Scientist: The binder covers a patch of strands, loops and a short helical stretch, where aromatic side chains lie among charged ones. It belongs to a cyclophilin-like domain-containing protein from Desulfovibrionaceae.

The target: MKIWIPTVCLALAVSHGVQATDGEAAERIRLATEGAEVVIVLNDNAAARDLLSMLPLTLEFDDYNHTEKIGYPPRKLTTGDAPTRCDPEAGSFTYYIPWGNLALFYRDFRPSANLAPLGTVESGLDGLVRLDGPFSARLERMD

The starting 75-residue minibinder: MSSFEEYYKKKSNLSEEEKEILIEILLELLEFLEKNRDKFSEEEYYESLDKLEEIIAKYVGDHKAEKEMFKDYYQ

In silico complex, binder last:
């Protein structure tokens, strides 16, 4: 298991060199729409890698019970060795297996099965939360 | 938009009438779980909710129906 806390702290402190050289570097994606730009740090698991392999994408998202934004990729993700259970909190980026949708939480939710953790929002969540109704967003790798 | 709304629905072998019957049964099960919440461990309760969601996805095939059924459980 990799713990990313030191990497986040180093990014804020800017005190040490490259940790990405070991091939364990966190991949980042951008979810962008008119009025919001969200940066998400992806987990190192099969579901997150499968999503990454499909980018760039333009997807439609909608609000789900004032707790999350959901969008459907053009096909189901391969989950492989990814965890299929998590306890989402504000900023959790996930994949809900029964419906094959992405779910980006902006409030805490109960522990759930069949919910693969894809990553965590690094920035921009507030802008996303303010979007009412359906919106179209582009997902792309950050290089 | 019709393409996004098609993602809310999956094909099901049940007629609309059969889906309505199933939804009524699931609502009774949800009510049972809530009325008897204190008789279940936290794990048992969450696993039961997960199972109900799986049944809706598999047999009802209407994500908006799932959204409405669980609307008050987002707390």
């Amino acid at each position: 298991m990799k713990i990313w806390i030191p990497t986040v702290c180093l990014a804020l402190a800017v005190s040490h060199g490259v940790q990405a050289t070991d091939g364990e570097a966190a991949e980042r994606i951008r979810l962008a729409t008119e009025g919001a730009e969200v940066v998400i740090v992806l987990n190192d698991n099969a579901a997150a890698r499968d999503l990454l392999s499909m980018l760039p994408l333009t997807l439609e998202f909608d609000d789900y019970n004032h707790t999350e934004k959901i969008g459907y990729p053009p096909r189901k993700l391969t989950t492989g060795d990814a965890p299929t259970r998590c306890d989402p909190e504000a900023g959790s980026f996930t994949y809900y297996i029964p419906w094959g949708n992405l779910a980006l939480f902006y409030r805490d939710f109960r522990p759930s099965a069949n919910l693969a953790p894809l990553g965590t929002v690094e920035s921009g969540l507030d802008g996303l939360v303010r979007l009412d109704g359906p919106f179209s967003a582009r997902l792309e790798r950050m290089d | 938009m019709s393409s996004f709304e098609e993602y809310y629905k999956k094909k099901s072998n049940l007629s609309e009438e059969e889906k309505e019957i199933l939804i009524e049964i699931l609502l009774e099960l949800l009510e049972f779980l809530e009325k008897n919440r204190d008789k279940f461990s936290e794990e048992e309760y969450y696993e039961s909710l997960d199972k109900l969601e799986e049944i809706i996805a598999k047999y009802v095939g209407d994500h908006k129906a799932e959204k409405e059924m669980f609307k008050d459980y987002y707390q």

Colleague: Every structure here is predicted, and every outcome is computed from those models rather than measured.

Scientist: What does D62A do?

Colleague: The binder's Asp62, in the loop before helix 4, only grazes target Trp99. The mutant ranks far worse than the start, our incumbent, and has no reliable pose. So little contact cannot explain that; perhaps aspartate stabilizes the beginning of the helix.

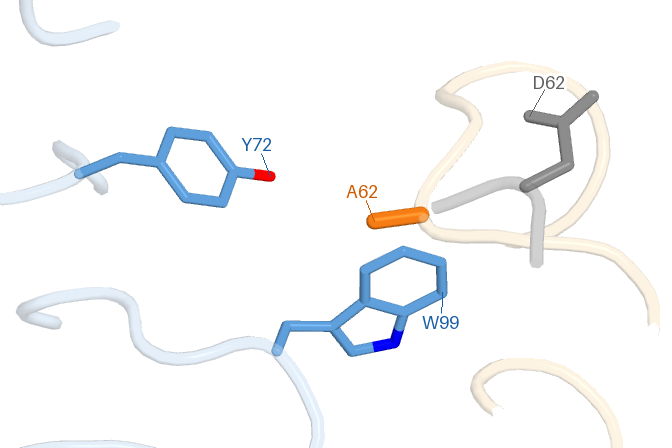
D62A overlaid on the earlier pose, with the old side chain gray, the new one orange, and target Tyr72 and Trp99 blue. Dashes in these pictures mark polar contacts in a single prediction; only those that persist from model to model count as bonds in the text.

Scientist: And Y46R, in helix 3?

Colleague: Tyr46 rests against target Arg110 and Pro111. Predicted affinity decreases sharply, and the binder cannot be placed confidently. Arginine probably trades useful ring packing for repulsion from Arg110.

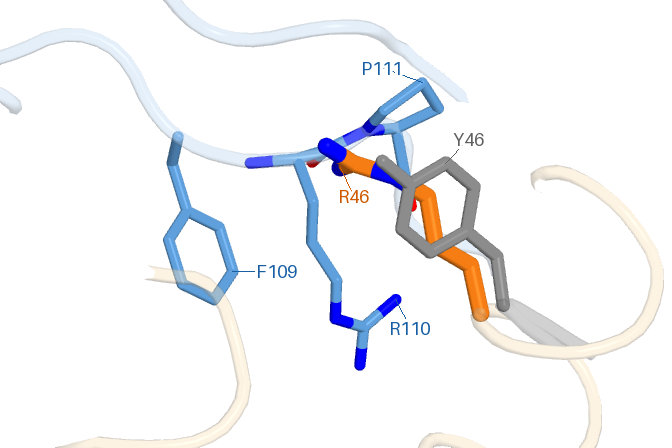
Y46R overlaid on the earlier pose, beside target Phe109, Arg110 and Pro111.

Scientist: What about H63K, in helix 4?

Colleague: His63 nestles among target Tyr64, Tyr72 and Trp99, hydrogen-bonding to Tyr72. The change is predicted to be tolerated, but is not kept. Lysine still touches Tyr64 and Trp99, while binder Tyr74 loses target Thr67. A cation beside aromatic rings may offset the missing bond.

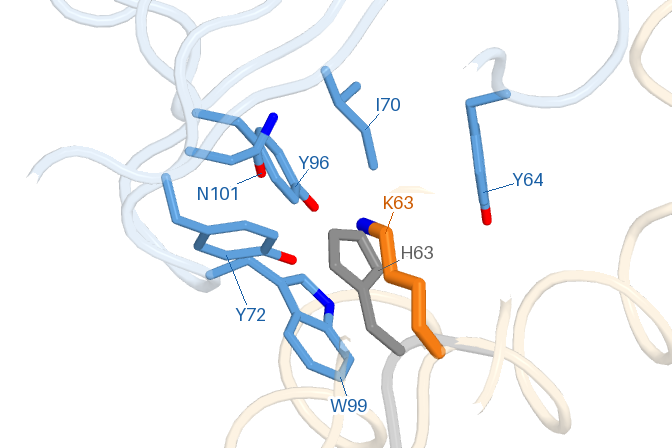
H63K among target Tyr64, Tyr72 and Trp99.

Scientist: How does K67E fare?

Colleague: Lys67, in helix 4, lies against target Tyr64 and Asn65, hydrogen-bonding to both through its backbone. The mutant scores far above the incumbent and replaces it. Glutamate keeps the packing and the Asn65 bond, and adds a bond to Asn65's backbone. Binder Lys64 gains a salt bridge to target Asp62, though binder Glu66 loses its bond to target Trp99. The new links plausibly seat helix 4 better.

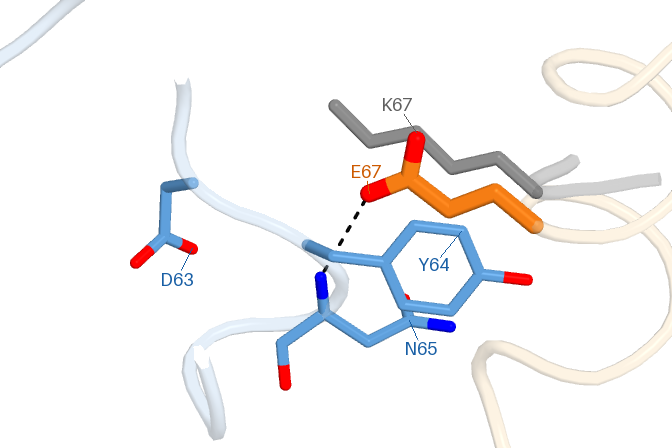
K67E beside target Asp63, Tyr64 and Asn65.

Scientist: What happens with I56V?

Colleague: Ile56, in helix 3, has no consistent target contact. The mutant ranks about level, so the incumbent stays. Valine makes none either, and binder Glu66 regains its bond to target Trp99 without evident benefit.

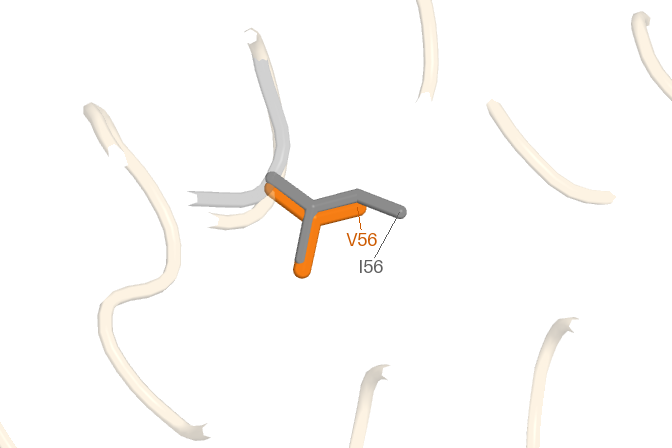
I56V, with no target residue near enough to draw.

Scientist: And E66R?

Colleague: Glu66, in helix 4, hydrogen-bonds to target Tyr64. The change is predicted to be severely damaging, leaving no dependable pose. Arginine is longer and donates hydrogen bonds where an acceptor seems needed.

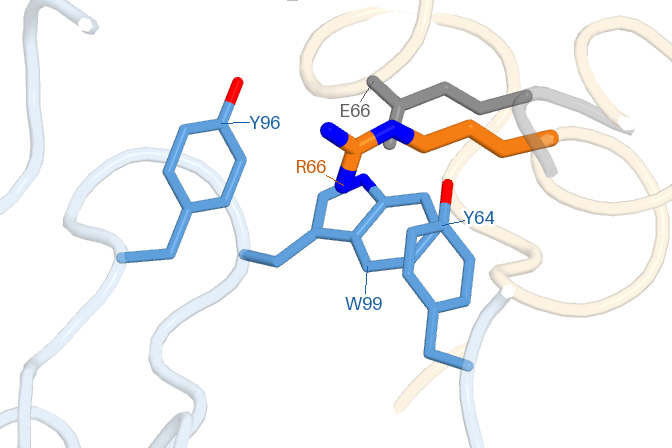
E66R near target Tyr64, Tyr96 and Trp99.

Scientist: What of E42D, in helix 3?

Colleague: Glu42 makes no lasting contact with the target. The mutant scores alongside the incumbent and is set aside. Aspartate also finds no partner and preserves the charge, which probably explains the tie.

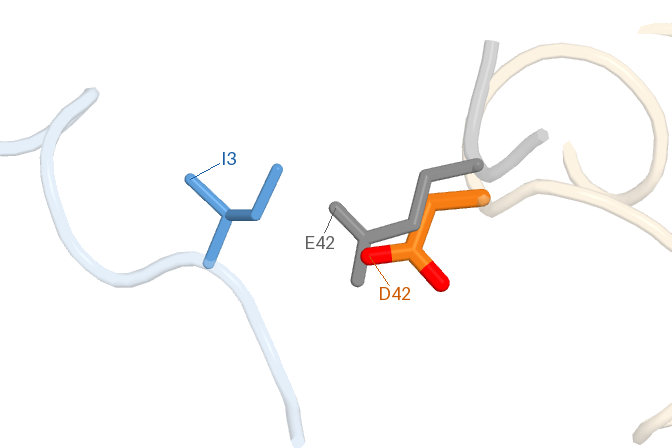
E42D with target Ile3.

Scientist: And A57S, further along that helix?

Colleague: Ala57 sits against target Trp99. Serine is predicted to be tolerated, without being adopted. It retains that contact and hydrogen-bonds to the backbone of target Pro98, perhaps only repaying the cost of stripping water from its hydroxyl.

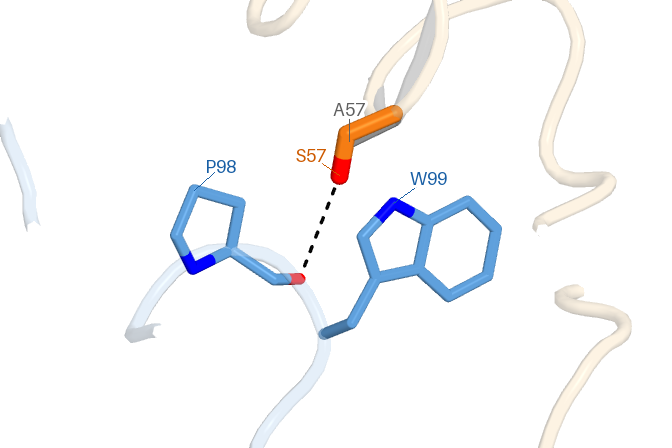
A57S beside target Pro98 and Trp99.

Scientist: What does E53Q do?

Colleague: Glu53, in helix 3, hydrogen-bonds to target Tyr96 and forms a salt bridge with target Arg110. The mutant ranks better and becomes the incumbent. Glutamine has just a hydrogen bond to Arg110, so contacts alone do not explain the gain. A neutral amide may be cheaper to bury.

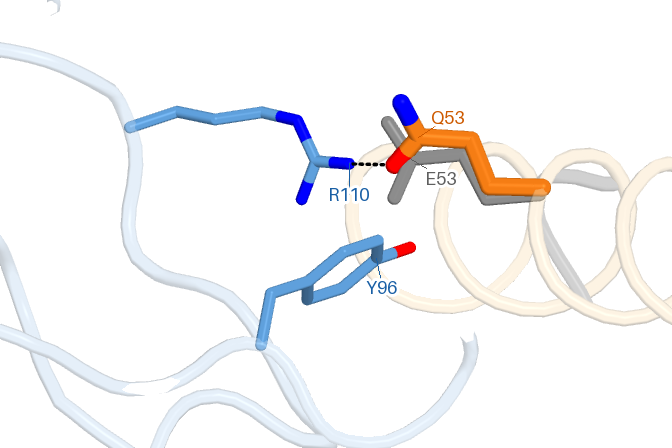
E53Q with target Tyr96 and Arg110.

Scientist: What about E67K, restoring the original residue?

Colleague: Glu67 touches target Tyr64 and Asn65 and hydrogen-bonds with the latter. Predicted affinity decreases steeply. Lysine retains only the Tyr64 packing, and the bridge from binder Lys64 to target Asp62 disappears, supporting the idea that glutamate helps seat this helix.

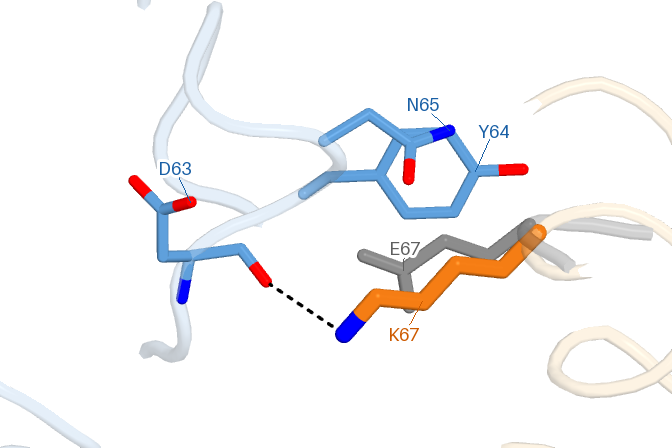
E67K beside target Asp63, Tyr64 and Asn65.

Scientist: And H63V?

Colleague: Here His63 contacts target Tyr64 and Trp99 and hydrogen-bonds to Tyr72. The mutant scores far below the incumbent. Valine keeps the packing without the bond, and binder Phe4 leaves target Tyr72, although binder Glu66 gains contact with Trp99. Unlike lysine, valine has no charge that might compensate.

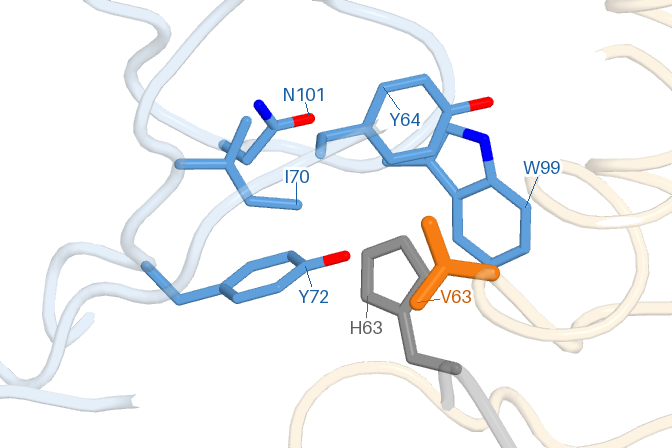
H63V among target Tyr64, Tyr72 and Trp99.

Scientist: How about Y74F, in helix 4?

Colleague: Tyr74 lies across target Tyr64, Asn65, Thr67 and Phe109. Predicted affinity is essentially unchanged, and tyrosine stays. Phenylalanine reaches the same residues, suggesting that the ring does most of the work in this design.

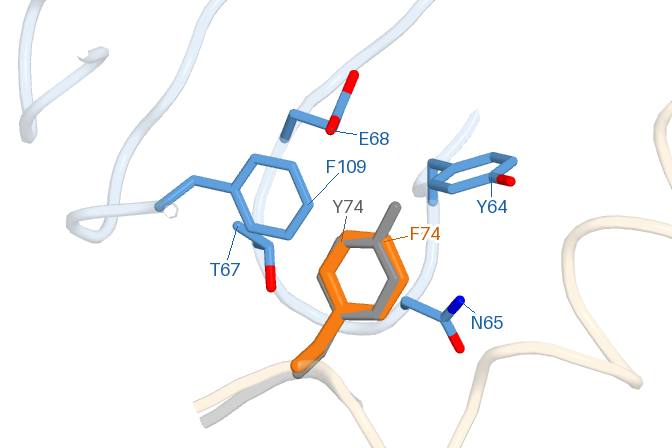
Y74F against target Tyr64, Asn65, Thr67 and Phe109.

Scientist: What does D62A do in this incumbent?

Colleague: Binder Asp62 still just brushes target Trp99. The mutant again ranks far worse and lacks a trustworthy pose, consistent with a role in shaping the binder's own loop.

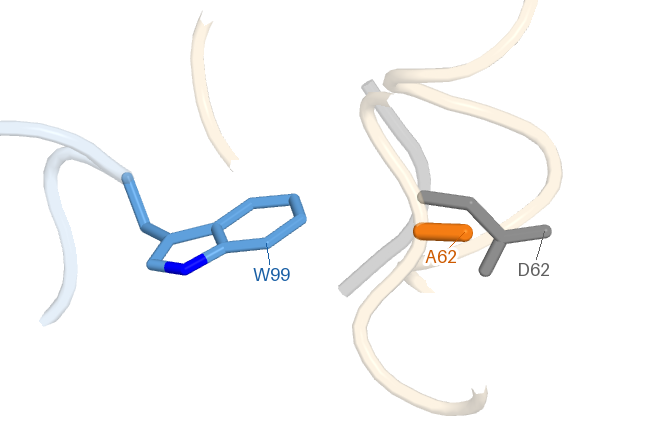
D62A near target Trp99.

Scientist: And E66G?

Colleague: Glu66 holds its hydrogen bond to target Tyr64. Glycine is predicted to be highly damaging, and no convincing placement emerges. Like arginine, it removes the acceptor, and it may also loosen helix 4.

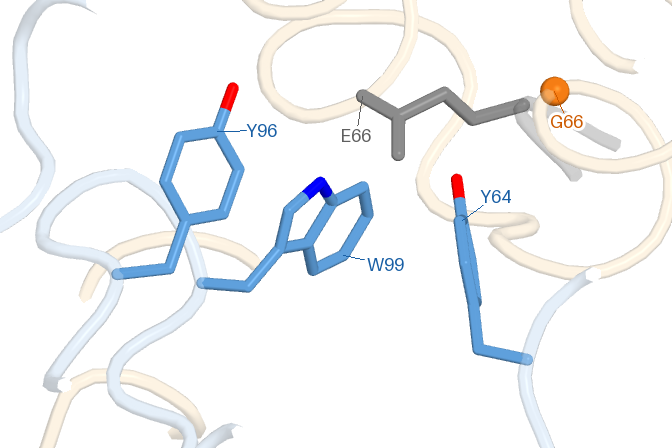
E66G overlaid on the earlier pose, near target Tyr64, Tyr96 and Trp99.

Scientist: How does I56V fare with binder Gln53 present?

Colleague: Ile56 still has no regular partner on the target. The mutant scores above the incumbent and is carried forward. Valine only skims target Trp99, hardly an explanation. Since this change is neutral alongside Glu53, a smaller side chain may help helix 3 settle only in the newer setting.

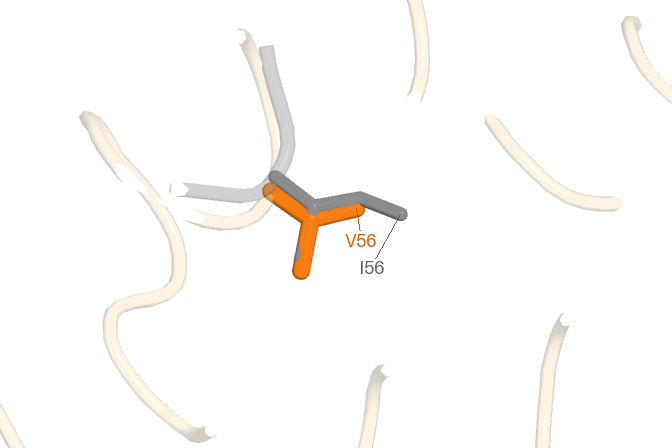
I56V, with no target residue within drawing range.

Scientist: And Y74F on that design?

Colleague: Tyr74 still covers target Tyr64, Asn65, Thr67 and Phe109. This time the mutant ranks worse. Phenylalanine loses Thr67, and binder Glu67's backbone no longer bonds to Asn65, though binder His63 gains contact with Tyr64. The hydroxyl may help position the ring, to a degree that depends on the surrounding sequence.

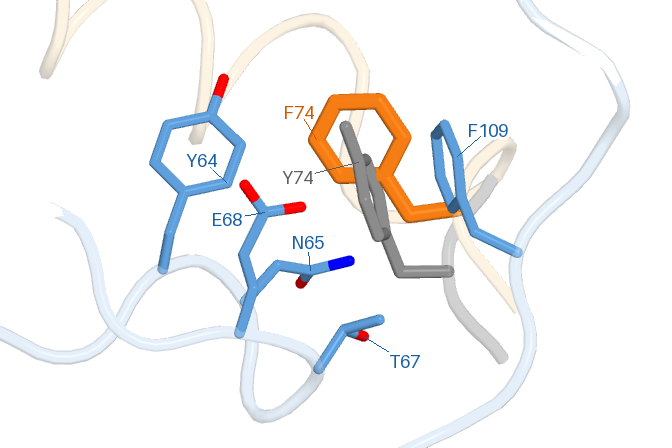
Y74F with target Tyr64, Asn65, Thr67 and Phe109.

Scientist: What about H63Y?

Colleague: His63 now rests on target Tyr72 and Trp99, still bonded to Tyr72. Predicted affinity decreases greatly. Tyrosine instead hydrogen-bonds to target Asp62 and touches Ile70, while binder Lys10 loses target Pro98 and Trp99. The larger ring probably cannot fit histidine's niche.

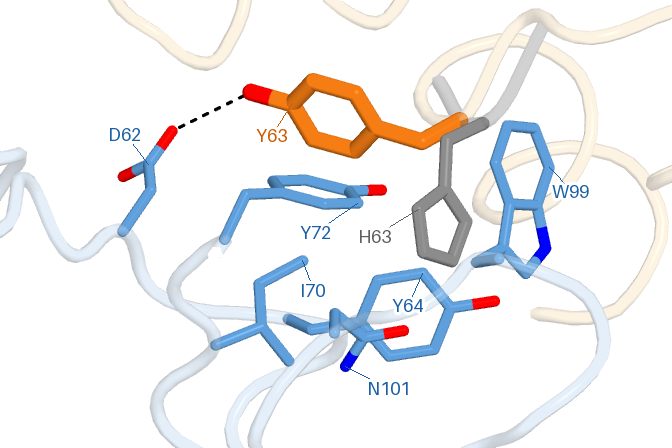
H63Y among target Asp62, Ile70, Tyr72 and Trp99.

Scientist: And H63E?

Colleague: His63 starts from those same contacts with target Tyr72 and Trp99. The mutant ranks far worse. Glutamate preserves them, yet binder Phe4 loses target Glu60, Phe61 and Asp62. Negative charge may suit this aromatic, acid-bordered site poorly and shift the binder.

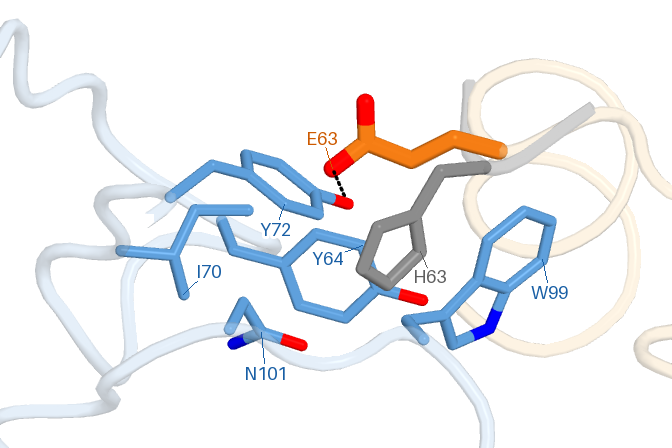
H63E among target Tyr64, Tyr72 and Trp99.

Scientist: What does L49E do, in helix 3?

Colleague: Leu49 leans on target Arg110. The mutant scores below the incumbent. Glutamate forms a salt bridge with Arg110, but binder Gln53 loses its bond there, and binder Lys64 loses its bridge to target Asp62. The new pairing seems to compete with existing ones.

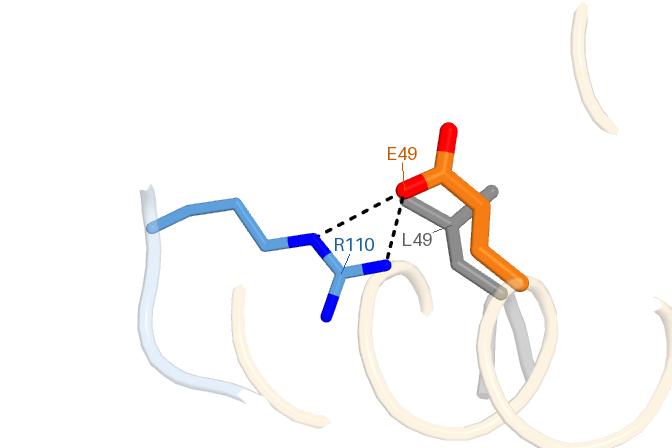
L49E beside target Arg110.

Scientist: Which design is best overall?

Colleague: The one carrying K67E, E53Q and I56V. It ranks far better than the start, with a confidently predicted interface.

Its sequence: MSSFEEYYKKKSNLSEEEKEILIEILLELLEFLEKNRDKFSEEEYYESLDKLQEIVAKYVGDHKAEEEMFKDYYQ

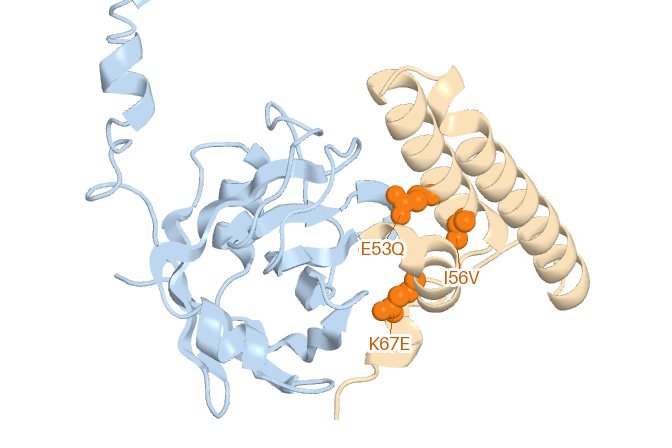
The final complex, with the target pale blue, the binder pale orange and the changed side chains as orange spheres.

Scientist: So what does this target want from a binder?

Colleague: On helix 4, the predictions favor histidine at 63 against target Tyr72 and Trp99, an acceptor such as glutamate at 66 for target Tyr64, glutamate at 67 beside target Asn65, and tyrosine at 74. On helix 3, they favor an aromatic ring at 46, leucine at 49 and a neutral amide at 53 around target Arg110, with valine at 56 once that amide is present. Binder Phe4, Lys10, Asp50, Glu54 and Lys64 also make modelled contacts, though no mutant tests them.

The predictions argue for keeping the binder's Asp62 despite its faint contact. They argue against arginine at 46 or 66, glycine at 66, lysine at 67, glutamate at 49, and valine, tyrosine or glutamate at 63. An added hydrogen bond or salt bridge needs weighing against whatever it displaces.